# Reading a Nanobody Interface with an ArnR1-like Protein

The starting design is a 126-residue nanobody that the model cannot place on its target with any certainty. That target is an ArnR1-like winged helix-turn-helix domain-containing protein from Pyrobaculum, possibly just one domain of it.

Target sequence: MKGSKSDLYIIYRLLKILKEKGPLSKTKLALYAYLNYQRAVKYLHYLQEACLVQIDKEVKITRRGLETLEKIEEVLRDLGLGS

Starting nanobody: QVQLVESGGGLVQPGGSLRLSCAASGFSPLYLLLQRMGWFRQAPGQGLEAVAAILRISGVTYYADSVKGRFTISRDNSKNTLYLQMNSLRAEDTAVYYCAAGSWGGSRSLDDMPYWGQGTLVTVSS

A model of the two together, with the target as the first chain:
């Protein structure tokens, strides 16, 4: 992950999907996020390392993940990128 | 232009405390959101050692085993400043301490840091 604008939108989308739909398999989450499985797993490992998701059989957003999603939404609005 | 400026180094007795600061400026807004910052140190004749790191996006921290329980990394979001609070200092903590910054790339690799400060000397001696 290079810390680009694309990475931010992908992280946002993954956390948003999990907030709205609840726990999901890696495969379903990848499909909803329009990512191939290998790309999705790479981002999920970053999110797990940052304690934003928990991964067992399913991916679940954590409390820290919910708080982080709010911060991301705020930054995107401030930069005019969230709409 | 990106700048990292350390301060707070000096001479301190064993068992003492010191707080290092690193003022960061010149980063783009997107880079700030996905920023990873950390402290590295280099004792005389030794290689670089990663001491502590923090991810801006989540606030998650990492510490070297040698400093756990004694050092605390933190950020002041309003000042874009990174801190290292060093307590219970020992002679082996003597080193030049560097502030470094990079993007959130690679999991636990602290070697991927393109931006570095010039360092601040910490000497722990009686």
């Amino acid at each position: 992950m290079k810390g680009s604008k694309s990475d931010l939108y992908i992280i946002y989308r993954l956390l948003k999907i999990l907030k709205e739909k609840g726990p999901l398999s890696k495969t379903k989450l990848a499909l909803y996020a329009y990512l191939n499985y290998q790309r999705a797993v790479k981002y999920l490992h970053y999110l797990q390392e940052a304690c934003l998701v928990q991964i067992d059989k399913e991916v679940k957003i954590t409390r820290r993940g919910l708080e982080t999603l709010e911060k991301i939404e705020e930054v995107l609005r401030d930069l005019g990128l969230g709409s | 232009q990106v700048q990292l400026v350390e301060s707070g180094g000096g001479l301190v007795q064993p068992g003492g405390s010191l707080r290092l600061s690193c003022a960061a400026s010149g980063f783009s807004p997107l880079y700030l959101l996905l920023q990873r910052m950390g402290w590295f140190r280099q004792a005389p004749g030794q290689g670089l050692e990663a001491v502590a790191a923090i991810l801006r996006i989540s606030g998650v921290t990492y510490y070297a085993d040698s400093v756990k329980g004694r050092f605390t990394i933190s950020r002041d979001n309003s000042k874009n400043t990174l801190y290292l609070q060093m307590n219970s200092l020992r002679a082996e903590d003597t080193a030049v301490y560097y502030c470094a910054a990079g993007s959130w790339g690679g999991s636990r690799s602290l070697d991927d840091m393109p931006y570095w400060g010039q360092g601040t000397l910490v000497t722990v001696s009686s």

Every structure and every effect on binding described here comes from computation, with no experiment behind it. Each step is compared with the reference, the best design so far. Numbering runs sequentially along each chain, without an antibody scheme. Target residues are marked as such, and all others belong to the binder.

## Step 1: R56V

Q: What does R56V do in CDR2?

A: It is predicted to boost binding greatly and becomes the reference. The nanobody now has a credible pose, although Val56 only grazes target Lys71. The benefit may lie in removing a long, positive side chain from beside that lysine.

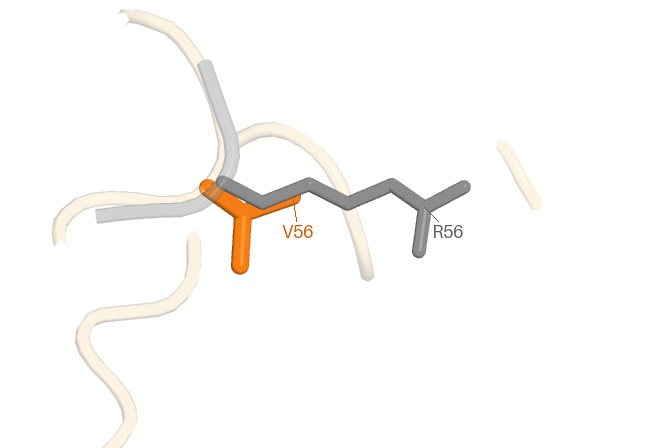
R56V, with the old side chain gray and the new one orange; target residues, blue in close-ups, are too distant to appear. Each close-up shows one of several predicted models, with close polar atoms joined by dashes; the discussion ignores those that don't recur across predictions.

## Step 2: G105Y

Q: How does G105Y fare in CDR3?

A: It ranks higher and is kept. Gly105 brushes target Met1, Tyr46 and Glu49, whereas Tyr105 rests against target Lys42, plausibly covering more surface. Other contacts rearrange too: Leu55 gains target Glu49, while Leu33 loses target Val75.

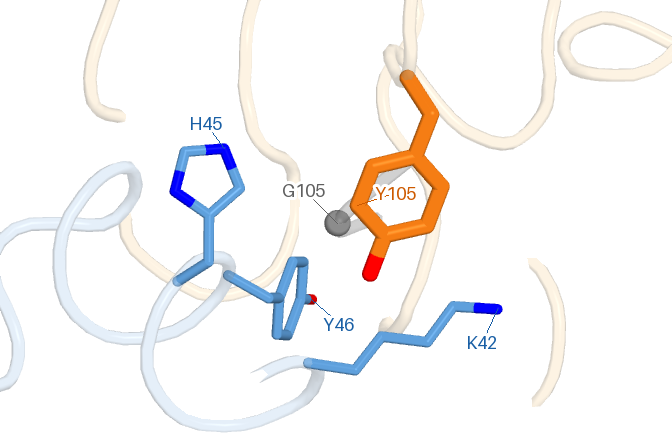
G105Y, with the old binder laid onto the new pose, near target Lys42, His45 and Tyr46.

## Step 3: S58G

Q: What happens with S58G in CDR2?

A: Computed binding goes down sharply, and no reliable pose remains. Ser58 hydrogen-bonds to the backbone of target Ala50 and nestles against target Ala50, Leu52 and Arg64. Glycine has no hydroxyl to offer and may also loosen the loop.

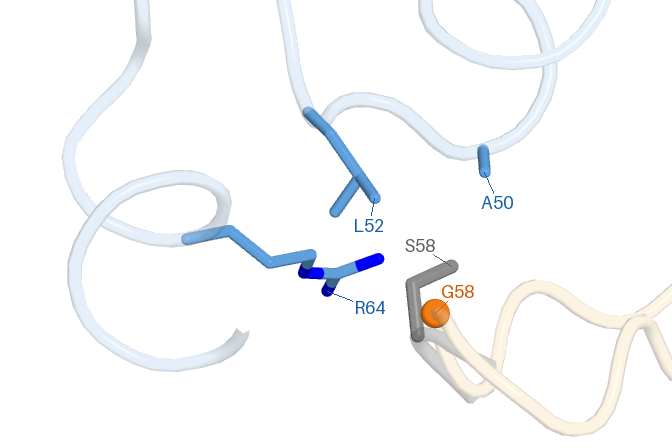
S58G beside target Ala50, Leu52 and Arg64.

## Step 4: L34F/V60A

Q: Where does L34F/V60A rank?

A: Far lower, with the pose now uncertain. In the reference, Leu34 touches target Ser4 and Leu8, and Val60 touches target Ala50, Cys51 and Arg64. Phenylalanine may crowd the first patch, or alanine underfill the second; the pair cannot tell us which.

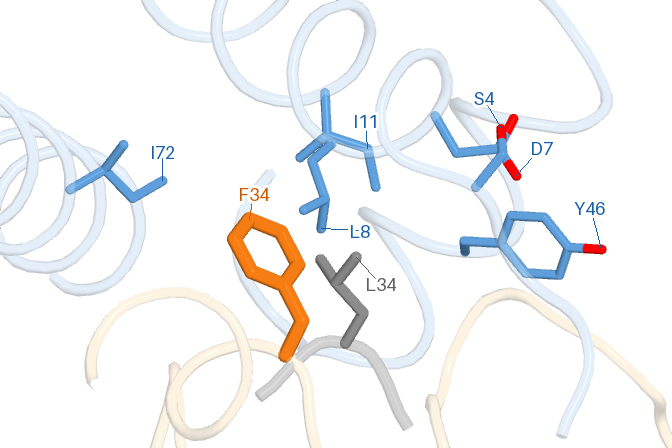
L34F among target Ser4, Asp7, Leu8, Ile11 and Tyr46.

## Step 5: P29R/L30V

Q: What does P29R/L30V do in CDR1?

A: Computed binding goes up, and both replacements carry forward. Pro29 has no lasting contact, but Arg29 lies against target Val75 and forms a salt bridge with target Asp78. Val30 keeps leucine's contacts with target Ser4, Lys5 and Leu8. The new charge pair is an appealing explanation, though this step does not isolate it.

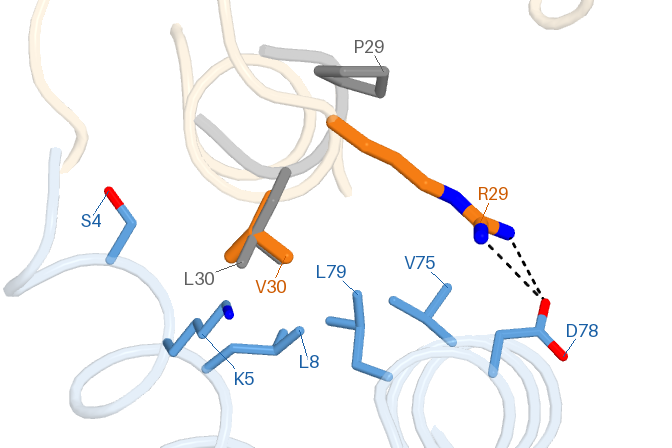
P29R/L30V with target Ser4, Lys5, Leu8, Val75 and Asp78.

## Step 6: S58G

Q: How does S58G behave in this updated reference?

A: It ranks far lower. Gly58 retains the backbone hydrogen bond to target Arg64, but serine's packing and its bond to target Ala50 disappear. Nearby, Tyr62 loses its bond to the backbone of target Glu49, suggesting that the disturbance spreads.

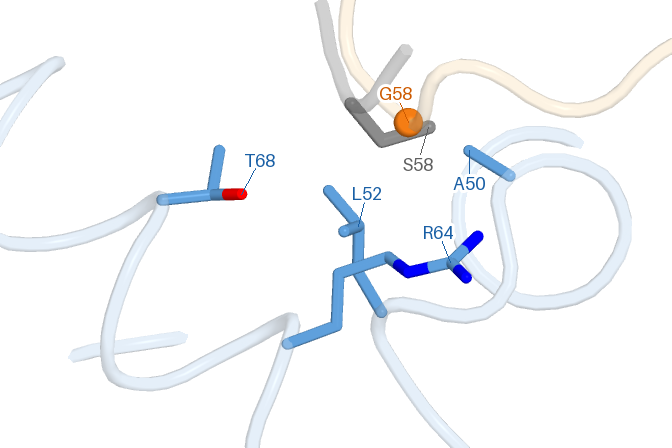
S58G with target Ala50, Leu52, Arg64 and Thr68.

## Step 7: G59D/P114D

Q: What comes of adding two aspartates through G59D/P114D?

A: The pair is predicted to boost binding and joins the reference. Gly59 skims target Arg64, and Asp59 skims both target Arg64 and Lys71. Position 114 makes no stable contact before or after, and Val60 loses target Arg64. A negative charge near two positive ones may help, but direct contacts do not explain the gain.

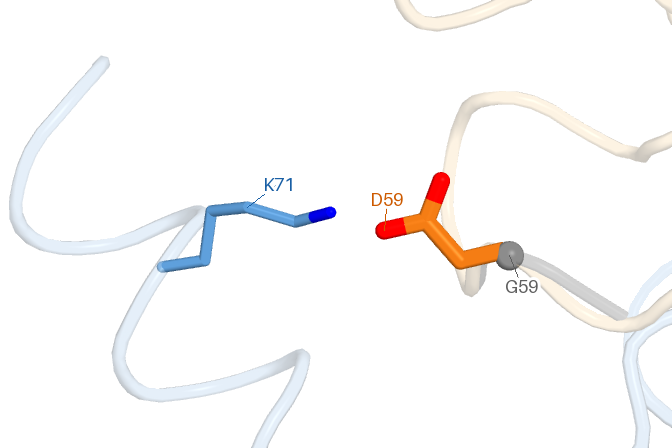
G59D near target Lys71.

## Step 8: V56T/Y62F

Q: V56T/Y62F adds one hydroxyl and removes another. What follows?

A: Computed binding goes down steeply. Thr56, like valine, hardly reaches target Lys71. Tyr62 leans on target Glu49 and hydrogen-bonds to its backbone, whereas Phe62 merely brushes it. The missing bond is a likely cost, although threonine may contribute.

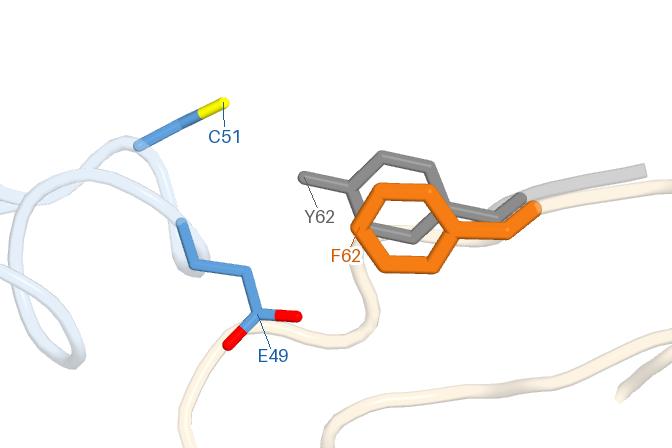
Y62F beside target Glu49 and Cys51.

## Step 9: S58G

Q: With Asp59 now next door, what does S58G do?

A: It is again predicted to diminish binding greatly. Of serine's contacts, only the backbone bond to target Arg64 survives. New hydrogen bonds elsewhere, including one from the Leu34 backbone to target Tyr46, apparently cannot compensate.

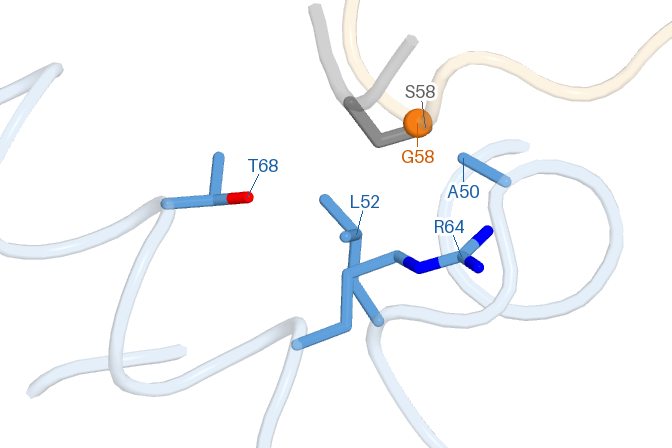
S58G amid target Ala50, Leu52, Arg64 and Thr68.

## Step 10: L34W/Y105F

Q: How does the aromatic pair L34W/Y105F compare?

A: It ranks far lower. Leu34 touches target Ser4, while Trp34 spreads over target Gly3, Asp7, Leu8 and Ile11. Phe105 trades Tyr105's backbone bond with target Lys42 for one with target Tyr46, and meets target Lys2, Gly3, Tyr43 and Tyr46. Meanwhile, Val30, Leu55 and Ile57 each lose a partner, so the added bulk may displace better-fitting contacts.

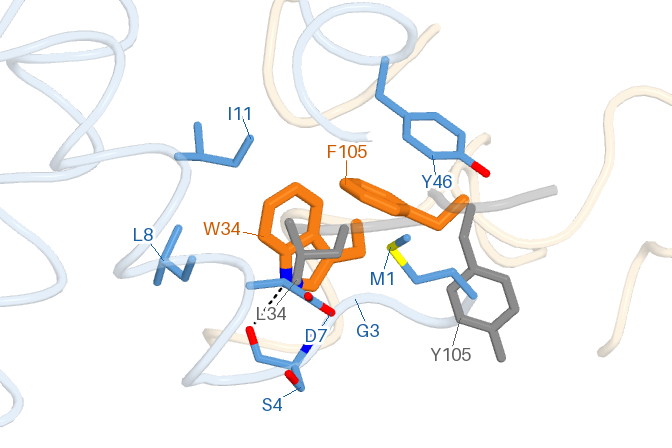
L34W/Y105F with target Gly3, Ser4, Asp7, Leu8, Ile11 and Tyr46.

## Step 11: V30L/S58G

Q: What is the effect of V30L/S58G?

A: Computed binding goes down a long way. Leu30 adds target Leu79 to valine's contacts, but Gly58 gives up serine's packing and its bond to target Ala50. Since S58G alone ranks far lower on this same reference, it could account for the drop.

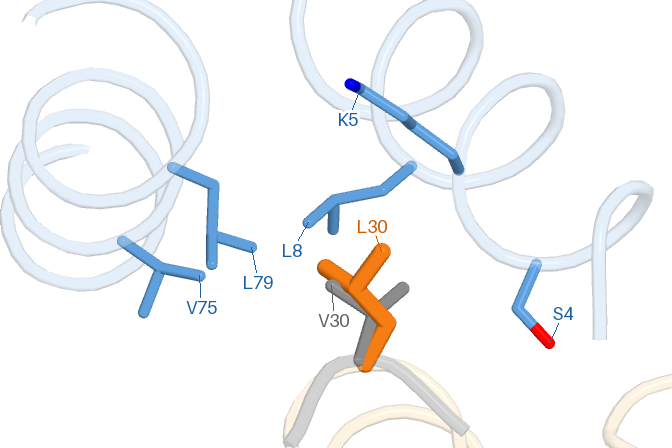
V30L among target Ser4, Lys5, Leu8, Val75 and Leu79.

## Step 12: L33I/Y62H

Q: Where does L33I/Y62H land?

A: It ranks lower. Ile33 preserves leucine's contact with target Leu8, whereas His62 loses tyrosine's hold on target Glu49. The shorter ring probably cannot span the gap.

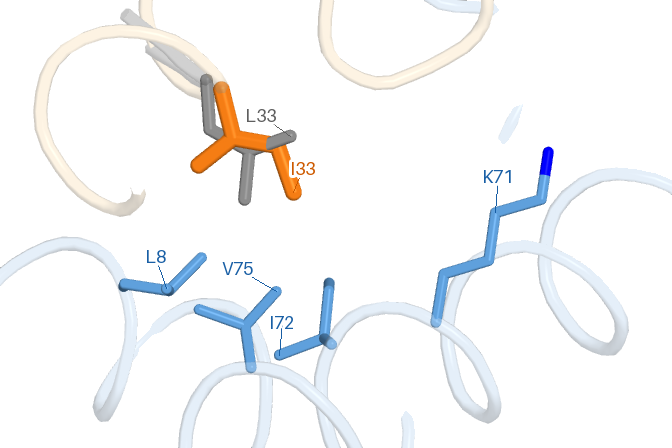
L33I near target Leu8, Lys71, Ile72 and Val75.

## Step 13: Y31F/V60P

Q: What does Y31F/V60P change?

A: It is predicted to diminish binding substantially. Either ring at position 31 only grazes target Ser4. Pro60 keeps valine's contact with target Ala50 but loses target Cys51, and Ser58 and Tyr62 also lose some packing. Proline's constrained backbone may distort CDR2, though its effect is not isolated.

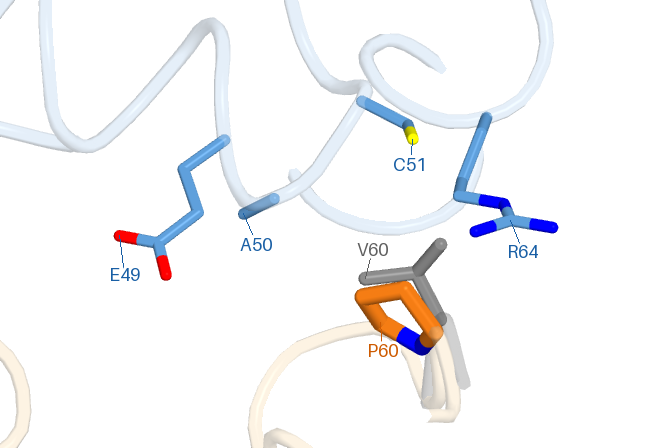
V60P beside target Glu49, Ala50, Cys51 and Arg64.

## Step 14: R36K/Y62F

Q: How does R36K/Y62F fare?

A: It ranks far lower. Arg36 forms a salt bridge with target Glu49, but the shorter Lys36 finds no steady partner despite having the same charge. Phe62 loses tyrosine's bond to that glutamate's backbone, and Leu55 slips off it too. This suggests that target Glu49 anchors a network of contacts.

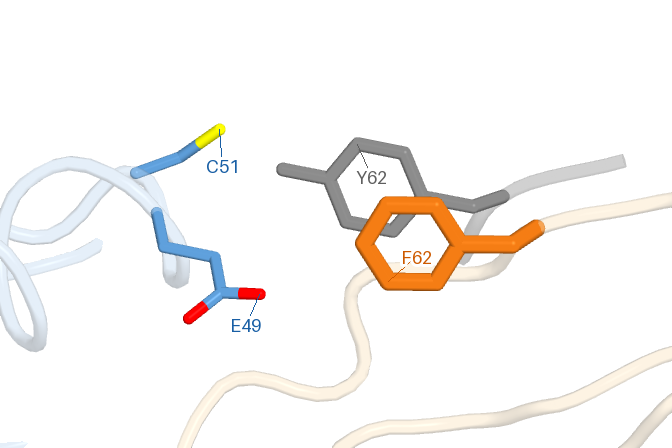
Y62F with target Glu49 and Cys51.

## Step 15: L33G/R36Y

Q: What happens with L33G/R36Y in CDR1?

A: Computed binding goes down heavily, leaving no trustworthy pose. The replacements remove both the leucine that meets target Leu8 and the charge that pairs with target Glu49. Either loss could matter.

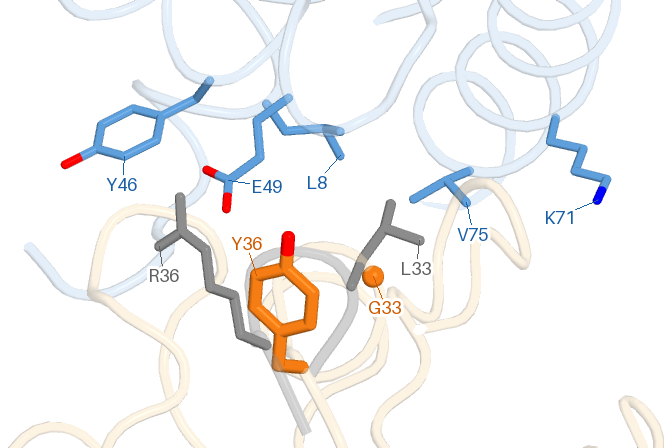
L33G/R36Y with target Leu8, Tyr46, Glu49, Lys71 and Val75.

## Step 16: L33E/Y62N

Q: What about the polar pair L33E/Y62N?

A: It ranks far lower, and the pose shifts. Glu33 loses leucine's contact with target Leu8, Asn62 loses tyrosine's with target Glu49, and neither settles elsewhere. Glutamate probably suits the nonpolar patch poorly, while asparagine may be too short.

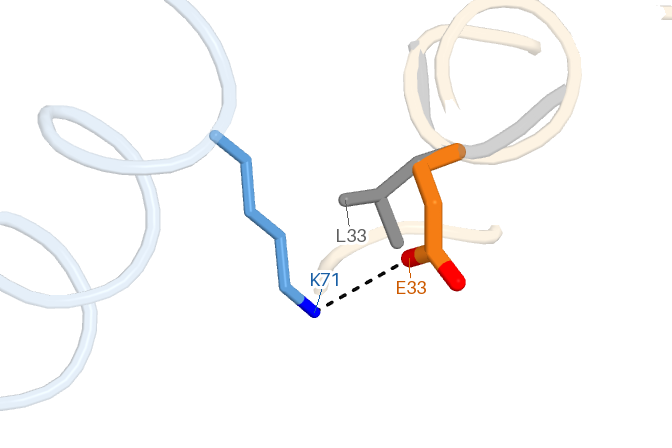
L33E near target Lys71, with the old binder laid onto the new pose.

## Step 17: R29H

Q: What does R29H do on its own?

A: It is predicted to diminish binding sharply. Arg29 lies along target Val75 and Asp78 and pairs its charge with the aspartate. His29, shorter and mostly neutral, just brushes target Val75. This single replacement supports the inference that reach and charge matter here.

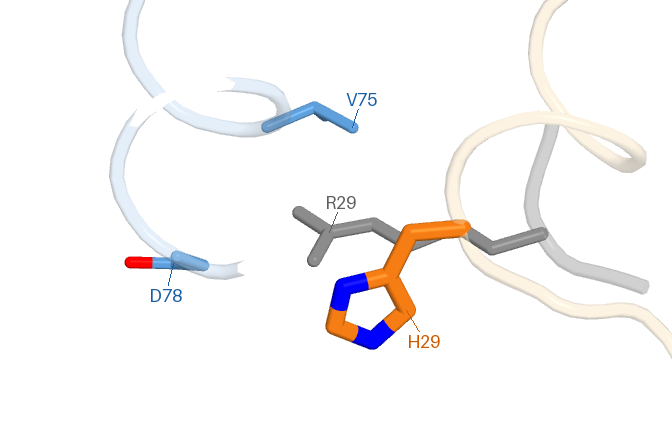
R29H beside target Val75 and Asp78.

## Step 18: R29F/R36H

Q: How does R29F/R36H compare?

A: Computed binding goes down greatly. Phe29 still meets target Val75 but cannot pair with target Asp78. His36 touches target Tyr46 and makes a hydrogen bond to target Glu49 in place of the salt bridge. These contacts seem a poor exchange for two charge pairs.

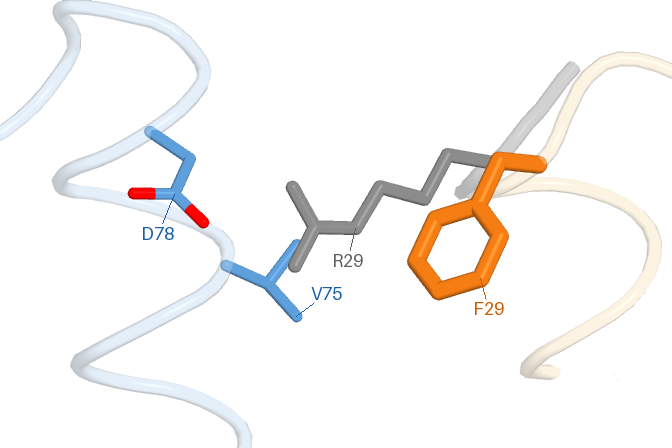
R29F beside target Val75 and Asp78.

## What this target wants

The best design overall is the reference from step 7. It carries P29R/L30V/R56V/G59D/G105Y/P114D, ranks far higher than the start and has a confidently modelled interface.

Final nanobody: QVQLVESGGGLVQPGGSLRLSCAASGFSRVYLLLQRMGWFRQAPGQGLEAVAAILVISDVTYYADSVKGRFTISRDNSKNTLYLQMNSLRAEDTAVYYCAAGSWYGSRSLDDMDYWGQGTLVTVSS

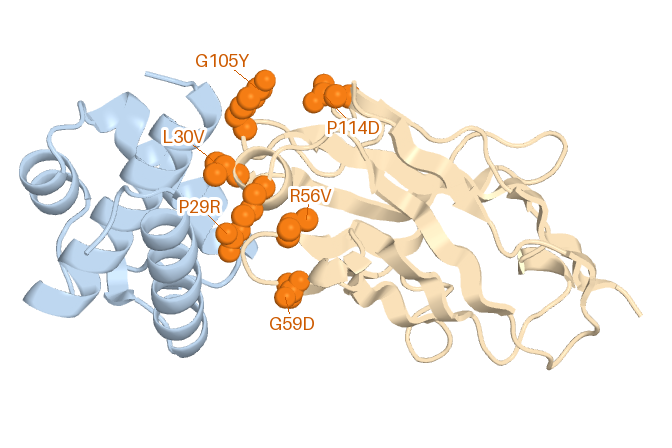
The whole final complex, with the target pale blue, the binder pale orange and side chains that differ from the start as orange spheres.

The predictions favor long, positive side chains facing the target's acids: Arg29 at target Asp78 and Arg36 at target Glu49. They also favor hydroxyls that reach the target's backbone, with Ser58 bonding to target Ala50 and Tyr62 to target Glu49. The evidence is cleanest for Arg29 and Ser58, each replaced alone.

Around these, the predictions favor moderate aliphatic side chains: Val30, Leu33 and Leu34 along the helix bearing target Ser4 and Leu8, and Val60 on target Ala50 and Cys51. Valine is preferred to arginine at 56, and tyrosine to glycine at 105. Leu55, Ile57 and Trp104 gather around target Tyr46, and Arg108 pairs with target Glu49, but none of these is varied.

The changes to avoid, by these predictions, are glycine at 58, loss of the arginines at 29 and 36, and replacement of Tyr62. Large rings at 34, glycine or glutamate at 33, and alanine or proline at 60 also look unfavorable, though these, like the changes at 36 and 62, are seen only in paired replacements.